# Designing a nanobody against a RelE/ParE family toxin

The target is a RelE/ParE family toxin from a type II toxin-antitoxin system, an arrangement in which a partner protein normally keeps the toxin in check. The binding site combines strand residues near the toxin's N-terminus with neighbouring helices.

Target sequence: MNWKIEVKPTAEKQYLRLDKRTRKRIKKALQELEKAKNPLLHHNVRPLTGKLQGDYRLRLGDWRFLFTPEKQKKIIYIYAILSRRDSYN

The binder is a nanobody of 123 residues, numbered sequentially along the chain rather than by an antibody scheme.

Starting sequence: QVQLVESGGGLAQAGGSLRLSCAASGRTSSINAMAWFRQPPGKEREFVAAGPWEGSDTYYADSVKGRFTISRDNAKNTVYLQMNSLKPEDTAVYYCAARRSFLSTAVSAARYWGQGTQVTVSS

Backbone model:
Amino acid sequence: MNWKIEVKPTAEKQYLRLDKRTRKRIKKALQELEKAKNPLLHHNVRPLTGKLQGDYRLRLGDWRFLFTPEKQKKIIYIYAILSRRDSYN
Amino acid sequence: QVQLVESGGGLAQAGGSLRLSCAASGRTSSINAMAWFRQPPGKEREFVAAGPWEGSDTYYADSVKGRFTISRDNAKNTVYLQMNSLKPEDTAVYYCAARRSFLSTAVSAARYWGQGTQVTVSS
């Protein structure tokens, strides 16, 4: 049973601001997460701490994908796609 | 409050083409994305293609990349799936869905579904 992706509207809005080349790289990364047996063990995935404990981040170059895994349904809920520039805020 | 109606299904030979349509009506200003899913015989409904209601970006399942193209006619509130180089494995009921996000592949991300249109591809 493969994992599925669900992207929250606010994260998709962030994605749509990006240039075409970056969006293509992001789409490829999402497909890699779907194909993984366990996306939480992906080498670019790290758990978050503090208030976001239980959530994860995927690093793709200068971009960070914040997500919550739903293990029973095998759904990855992506709620933010941030650049290094956005993270200064 | 959104109604979706698929059309354009039918019988095709392997290597042939079909164009599916999904006409949206009702409160279409609430639609963020449109997607196509399909349900092959005896299998679960699977993601095929999606795009945002506004803009030109697209997202495709690997099995259809390069063969299928999603597009939209803004004036008609209609989304299309152009299916080229059809294979028997493409045989399925095709559903259009209105969704909050076009990058999502989960069935649970859809808010509205059409009734489906049958596509049959013979060898």

The nanobody's CDR3 runs along the strand bearing target Ile5, Glu6 and Val7 and reaches helical residues Glu12, Tyr15, Leu16 and Leu30. CDR2 and the adjacent framework meet target Arg23, Lys27, Gln31 and Lys35. All structures and binding outcomes here are computed, not measured. Each variant adds one mutation to the current lead, initially the starting design.

## CDR2 and the basic patch

The first variant has glutamate in place of binder Asp57, which forms salt bridges with target Arg23 and Lys27, hydrogen-bonds to Tyr15 and packs against Tyr15 and Arg23. With this mutation, the target is predicted to be engaged less well than by the current lead. Glu57 keeps the salt bridges and hydrogen bond, but its packing shifts from Arg23 to Leu16. Since the charge is unchanged, the longer side chain probably fits less comfortably.

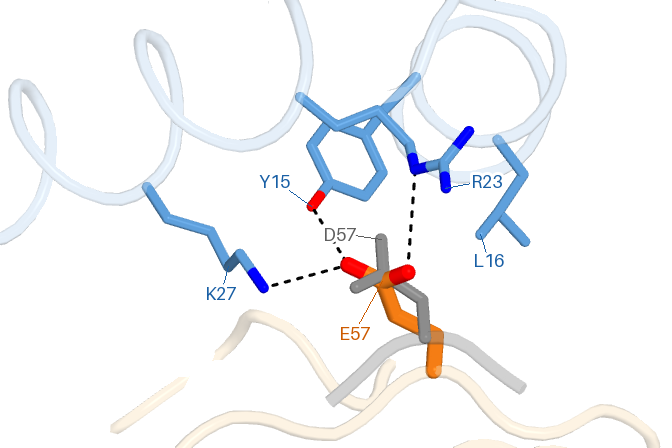
Glutamate in place of Asp57 near target Tyr15, Leu16, Arg23 and Lys27, with the old side chain gray, the new one orange and target residues blue. Only one of the repeated predictions is pictured each time, with dashes for its possible hydrogen bonds; the text follows the consensus of the predictions, so the two can differ.

## CDR3 against the helices and strand

Binder Phe102 rests against target Glu12, Tyr15 and Leu16, while its backbone hydrogen-bonds to Glu12. If given lysine here, the binder will likely bind far worse. No reliable bound arrangement emerges. Although lysine could pair with Glu12, a flexible, charged chain is probably a poor substitute for a broad nonpolar ring.

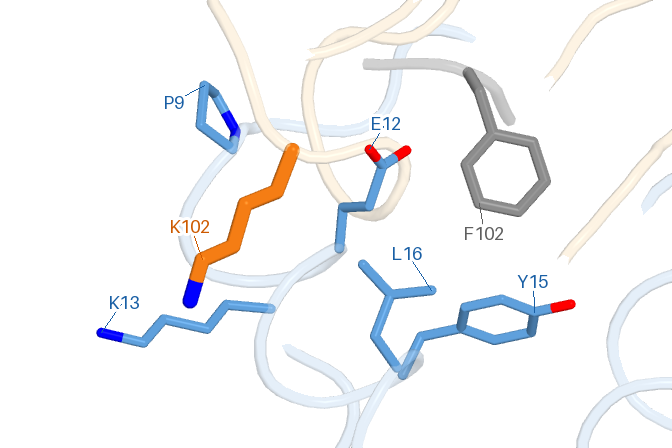
Lysine in place of Phe102, overlaid on the earlier design's pose, with target Pro9, Glu12, Lys13, Tyr15 and Leu16.

Should asparagine replace the same phenylalanine, recognition is expected to deteriorate sharply. The binder's position is again uncertain. Asparagine is neutral, so the loss of hydrophobic surface against target Tyr15 and Leu16 is a likelier common cause than charge.

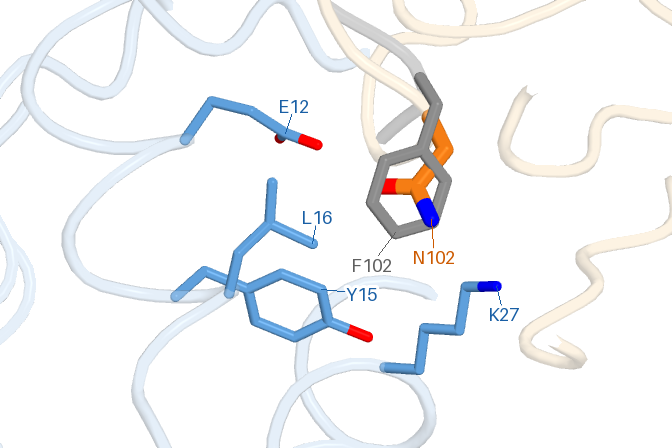
Asparagine in place of Phe102, with target Glu12, Tyr15, Leu16 and Lys27.

Binder Ser101 packs against target Val7 and hydrogen-bonds to its backbone and to Glu12. When lysine is introduced here, predicted binding declines steeply. The complex cannot be modelled with confidence. Serine's short reach suggests a close approach to the strand that a long side chain would disturb.

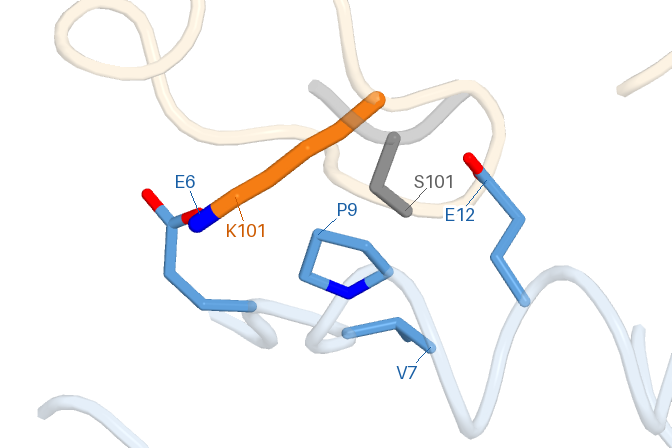
Lysine in place of Ser101, with target Glu6, Val7, Pro9 and Glu12.

With arginine in place of Ser101, predicted affinity decreases. Arg101 forms a salt bridge with target Glu6 but gives up serine's contacts. Elsewhere, binder Tyr59 gains a hydrogen bond to target Glu34, while binder Asp62 loses its bond to Gln31, and Phe102 and Leu103 lose their packing on target Leu16 and Leu30, respectively. The new ion pair apparently cannot repay this wider disturbance.

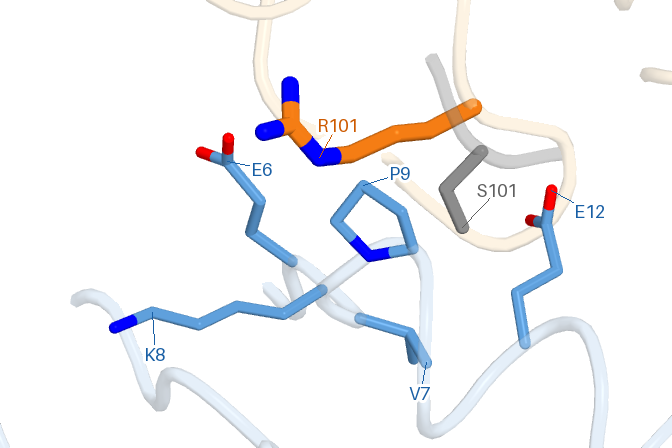
Arginine in place of Ser101, with target Glu6, Val7, Lys8, Pro9 and Glu12.

Binder Leu103 nestles among target Val7, Tyr15 and Leu30, and its backbone hydrogen-bonds to Glu12. For isoleucine in its place, the computed result is much weaker binding. No dependable model of the complex results. Isoleucine matches leucine in size but branches closer to the backbone, which suggests that shape matters here.

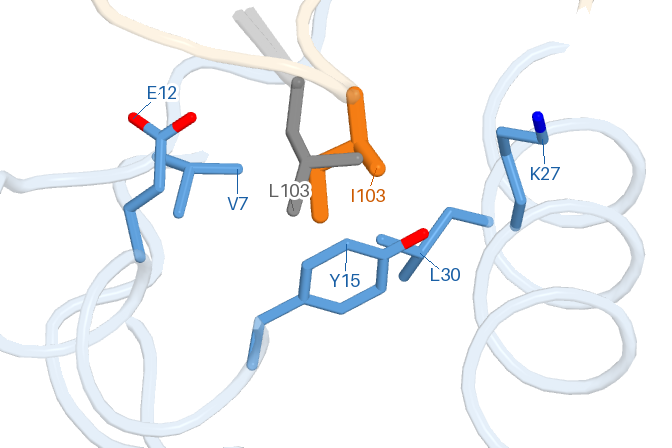
Isoleucine in place of Leu103, with target Val7, Glu12, Tyr15, Lys27 and Leu30.

With phenylalanine in place of Leu103, the target is predicted to be engaged far less well. The binding mode is left unresolved. A rigid ring may not fit where leucine's forked tip lies between strand and helices.

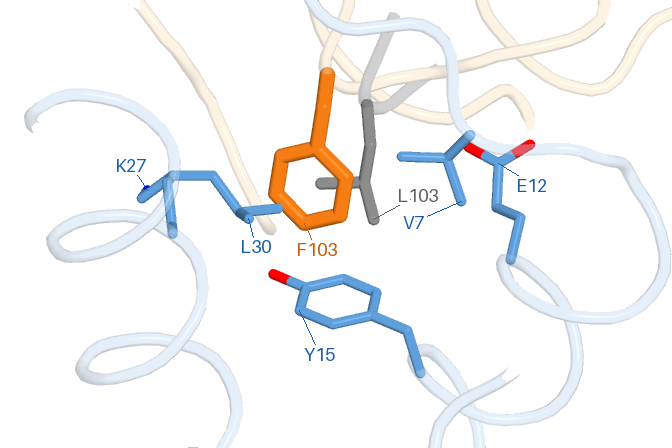
Phenylalanine in place of Leu103, with target Val7, Glu12, Tyr15, Lys27 and Leu30.

The next variant has valine in place of binder Phe102, the ring lying on target Tyr15 and Leu16. It will likely bind much worse, and it cannot be placed reliably on the toxin. Valine is nonpolar but small. Taken with lysine and asparagine, it points to a need for a large hydrophobic face.

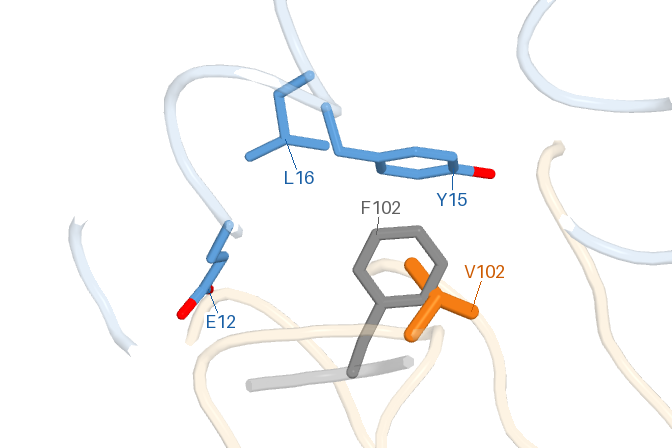
Valine in place of Phe102, with target Glu12, Tyr15 and Leu16.

## Along the CDR3 loop

Binder Ser108 hydrogen-bonds to target Glu6. Should leucine take its place, recognition is expected to deteriorate. Leu108 only grazes target Lys73 and Ile75, so a polar bond seems to have been traded for very little packing.

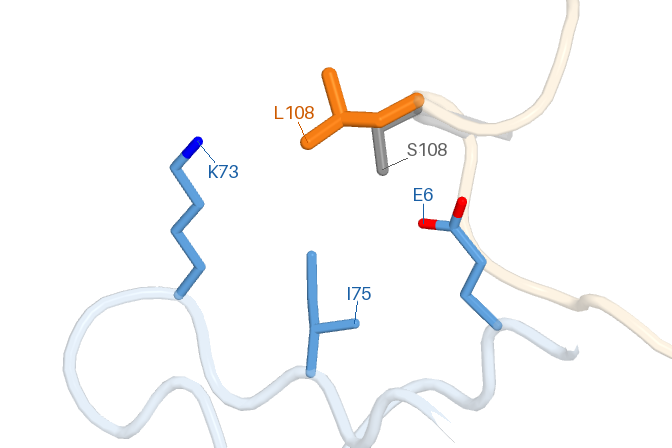
Leucine in place of Ser108, with target Glu6, Lys73 and Ile75.

Binder Arg99, early in CDR3, makes no consistent contact with the toxin. When leucine is introduced here, predicted binding improves, and this variant becomes the current lead. Leu99 also stays clear of the target. Binder Ala106 gains packing on target Ile75, while Asp57 stops packing on target Tyr15 and Ser101 loses its hydrogen bond to Glu12. These shifts do not clearly explain the gain, though an indirect effect on the loop's shape is plausible.

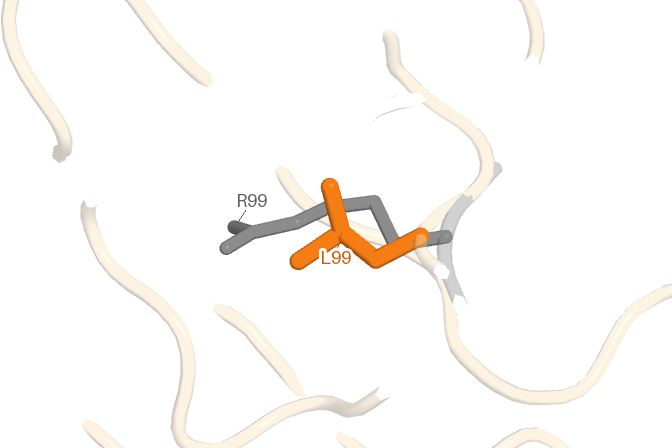
Leucine in place of Arg99, with no target residue near enough to draw.

With Leu99 carried forward, the next variant has serine in place of binder Leu103, which contacts target Val7, Tyr15 and Leu30. Its predicted affinity drops greatly, and no convincing complex is found. A small hydroxyl side chain would presumably leave this hydrophobic hollow unfilled.

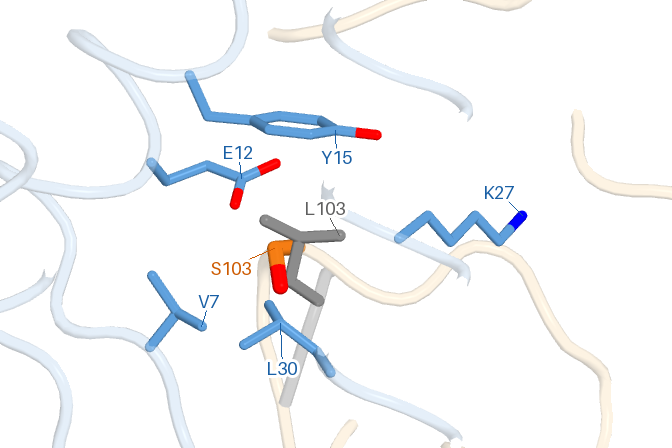
Serine in place of Leu103, with target Val7, Glu12, Tyr15, Lys27 and Leu30.

Binder Ala109 packs against target Glu6. For isoleucine in its place, computed binding is far weaker. The binder's placement is too uncertain to assign contacts, but there may be room for little more than alanine's methyl group.

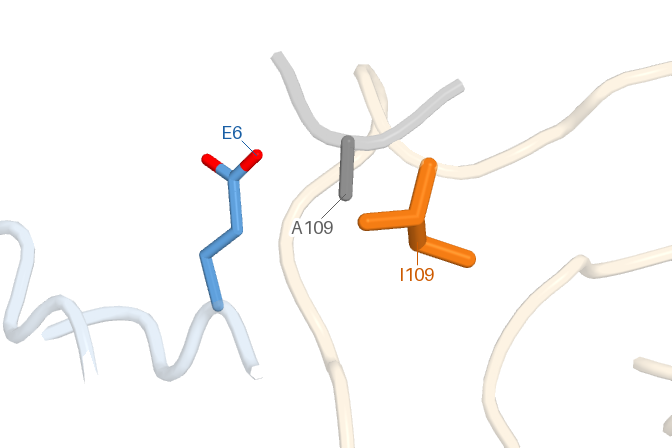
Isoleucine in place of Ala109, with target Glu6.

Binder Ala106 makes a backbone-to-backbone hydrogen bond with target Ile5 and, in the current lead, packs on Ile75. With isoleucine in place of Ala106, the target is predicted to be engaged much less well. No trustworthy arrangement is obtained. The added bulk could push apart backbones that must lie close to bond.

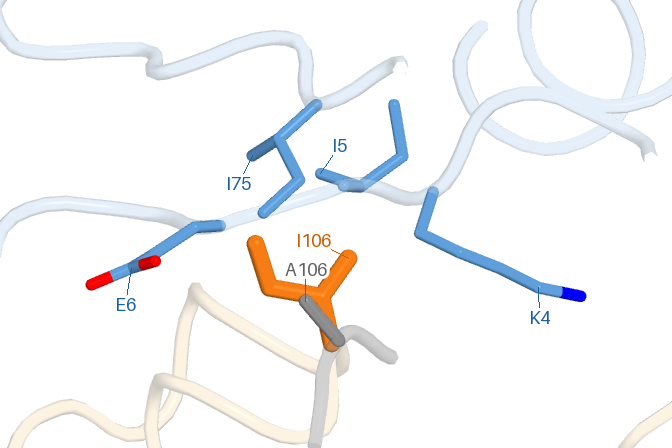
Isoleucine in place of Ala106, overlaid on the earlier design's pose, with target Lys4, Ile5, Glu6 and Ile75.

In the current lead, binder Ser101 hydrogen-bonds to the backbone of target Val7 and packs on Val7 and Glu12. If given glutamate here, the binder will likely bind far worse. Glu101 touches target Val7, Lys8, Pro9 and Glu12 but lacks the hydrogen bond. Binder Asp62 gains packing on target Lys35 and loses its bond to Gln31, while Phe102 stops packing on Glu12. Repulsion from Glu12 may contribute, but long side chains of either charge fare poorly, implicating size and the lost hydroxyl.

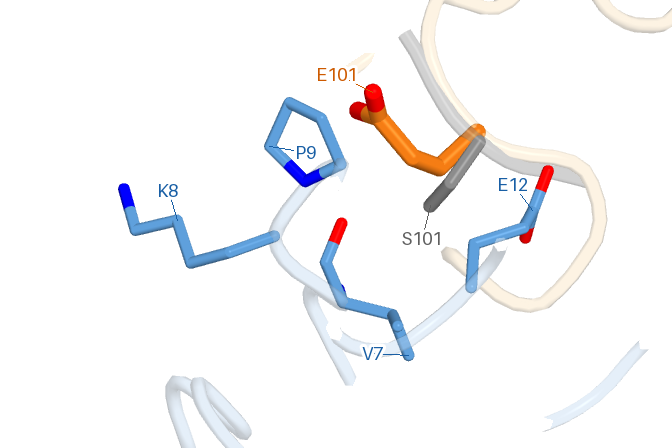
Glutamate in place of Ser101, with target Val7, Lys8, Pro9 and Glu12.

## CDR2 and the helical face

Binder Asp57 still pairs with target Arg23 and Lys27 and hydrogen-bonds to Tyr15. Should glutamine replace it, recognition is expected to deteriorate markedly. The modelled complex is unreliable. Glutamine has glutamate's extra length and cannot form salt bridges, so both reach and charge probably matter.

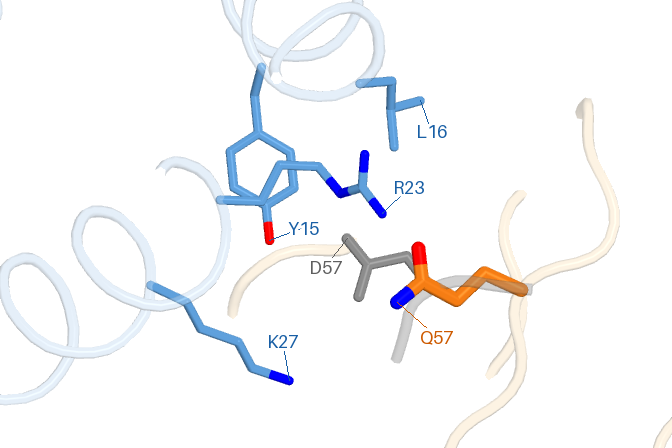
Glutamine in place of Asp57, with target Tyr15, Leu16, Arg23 and Lys27.

When methionine is introduced in place of binder Leu103, among target Val7, Tyr15 and Leu30, predicted binding declines severely. No well-defined binding mode appears. Even a flexible hydrophobic chain of similar volume does not substitute, reinforcing the inference that this hollow selects for leucine's shape.

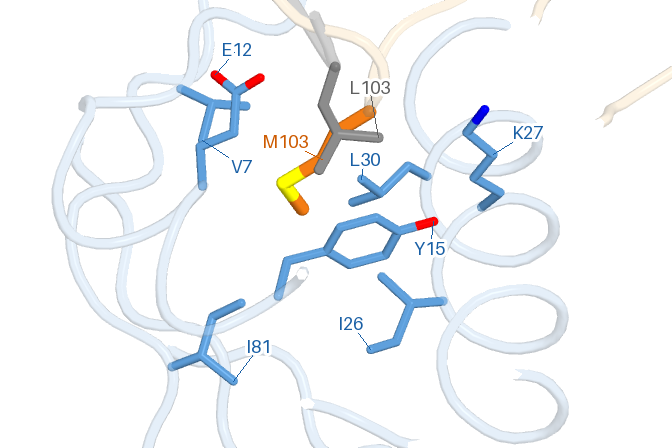
Methionine in place of Leu103, with target Val7, Glu12, Tyr15, Ile26, Lys27, Leu30 and Ile81.

Binder Glu54 lies in CDR2 without persistent contact with the toxin. With aspartate in its place, predicted affinity increases, and this variant becomes the current lead. Asp54 makes no lasting contact either, so the contacts leave the gain unexplained.

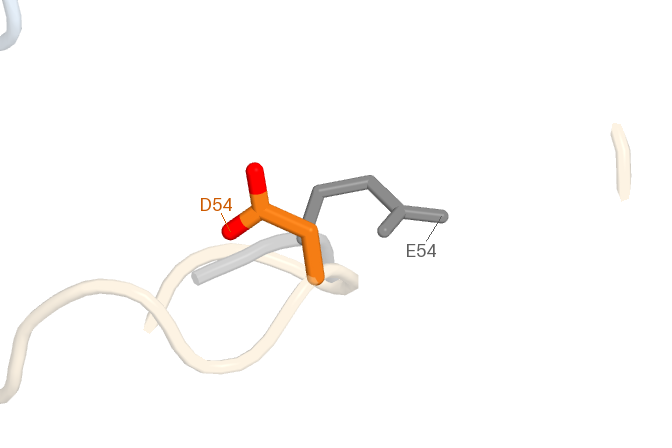
Aspartate in place of Glu54, with no target residue near enough to draw.

## What this target wants from a binder

The best design overall has leucine in place of Arg99 and aspartate in place of Glu54. It is predicted to bind far better than the starting design, with moderate confidence in the modelled interface.

Final sequence: QVQLVESGGGLAQAGGSLRLSCAASGRTSSINAMAWFRQPPGKEREFVAAGPWDGSDTYYADSVKGRFTISRDNAKNTVYLQMNSLKPEDTAVYYCAALRSFLSTAVSAARYWGQGTQVTVSS

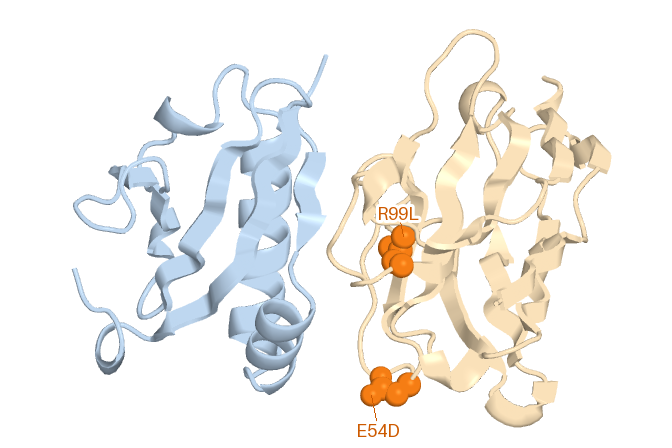
The final complex, with the target pale blue, the binder pale orange and side chains that differ from the start as orange spheres.

The predictions favor a hydrophobic core in CDR3: a broad ring at binder position 102 against target Tyr15 and Leu16, and leucine at 103 among target Val7, Tyr15 and Leu30. Along the strand they favor small side chains, with serine at binder positions 101 and 108 to hydrogen-bond to the Val7 backbone and to Glu6, and alanine at 106 and 109. Target Arg23 and Lys27 are best met by a short acidic side chain at binder position 57. The bonds from binder Thr105 to target Ile5 and Glu34, and from Asp62 to Gln31 and Lys35, persist in the final model, although neither position is varied.

The predictions disfavor extra bulk beside the strand, long charged side chains at 101, small or polar ones at 102, and lengthening or neutralizing Asp57. Even conservative replacements of Leu103 are best avoided. Both predicted gains come from positions with no steady target contact, which favors preserving the contact residues and exploring the loop positions around them.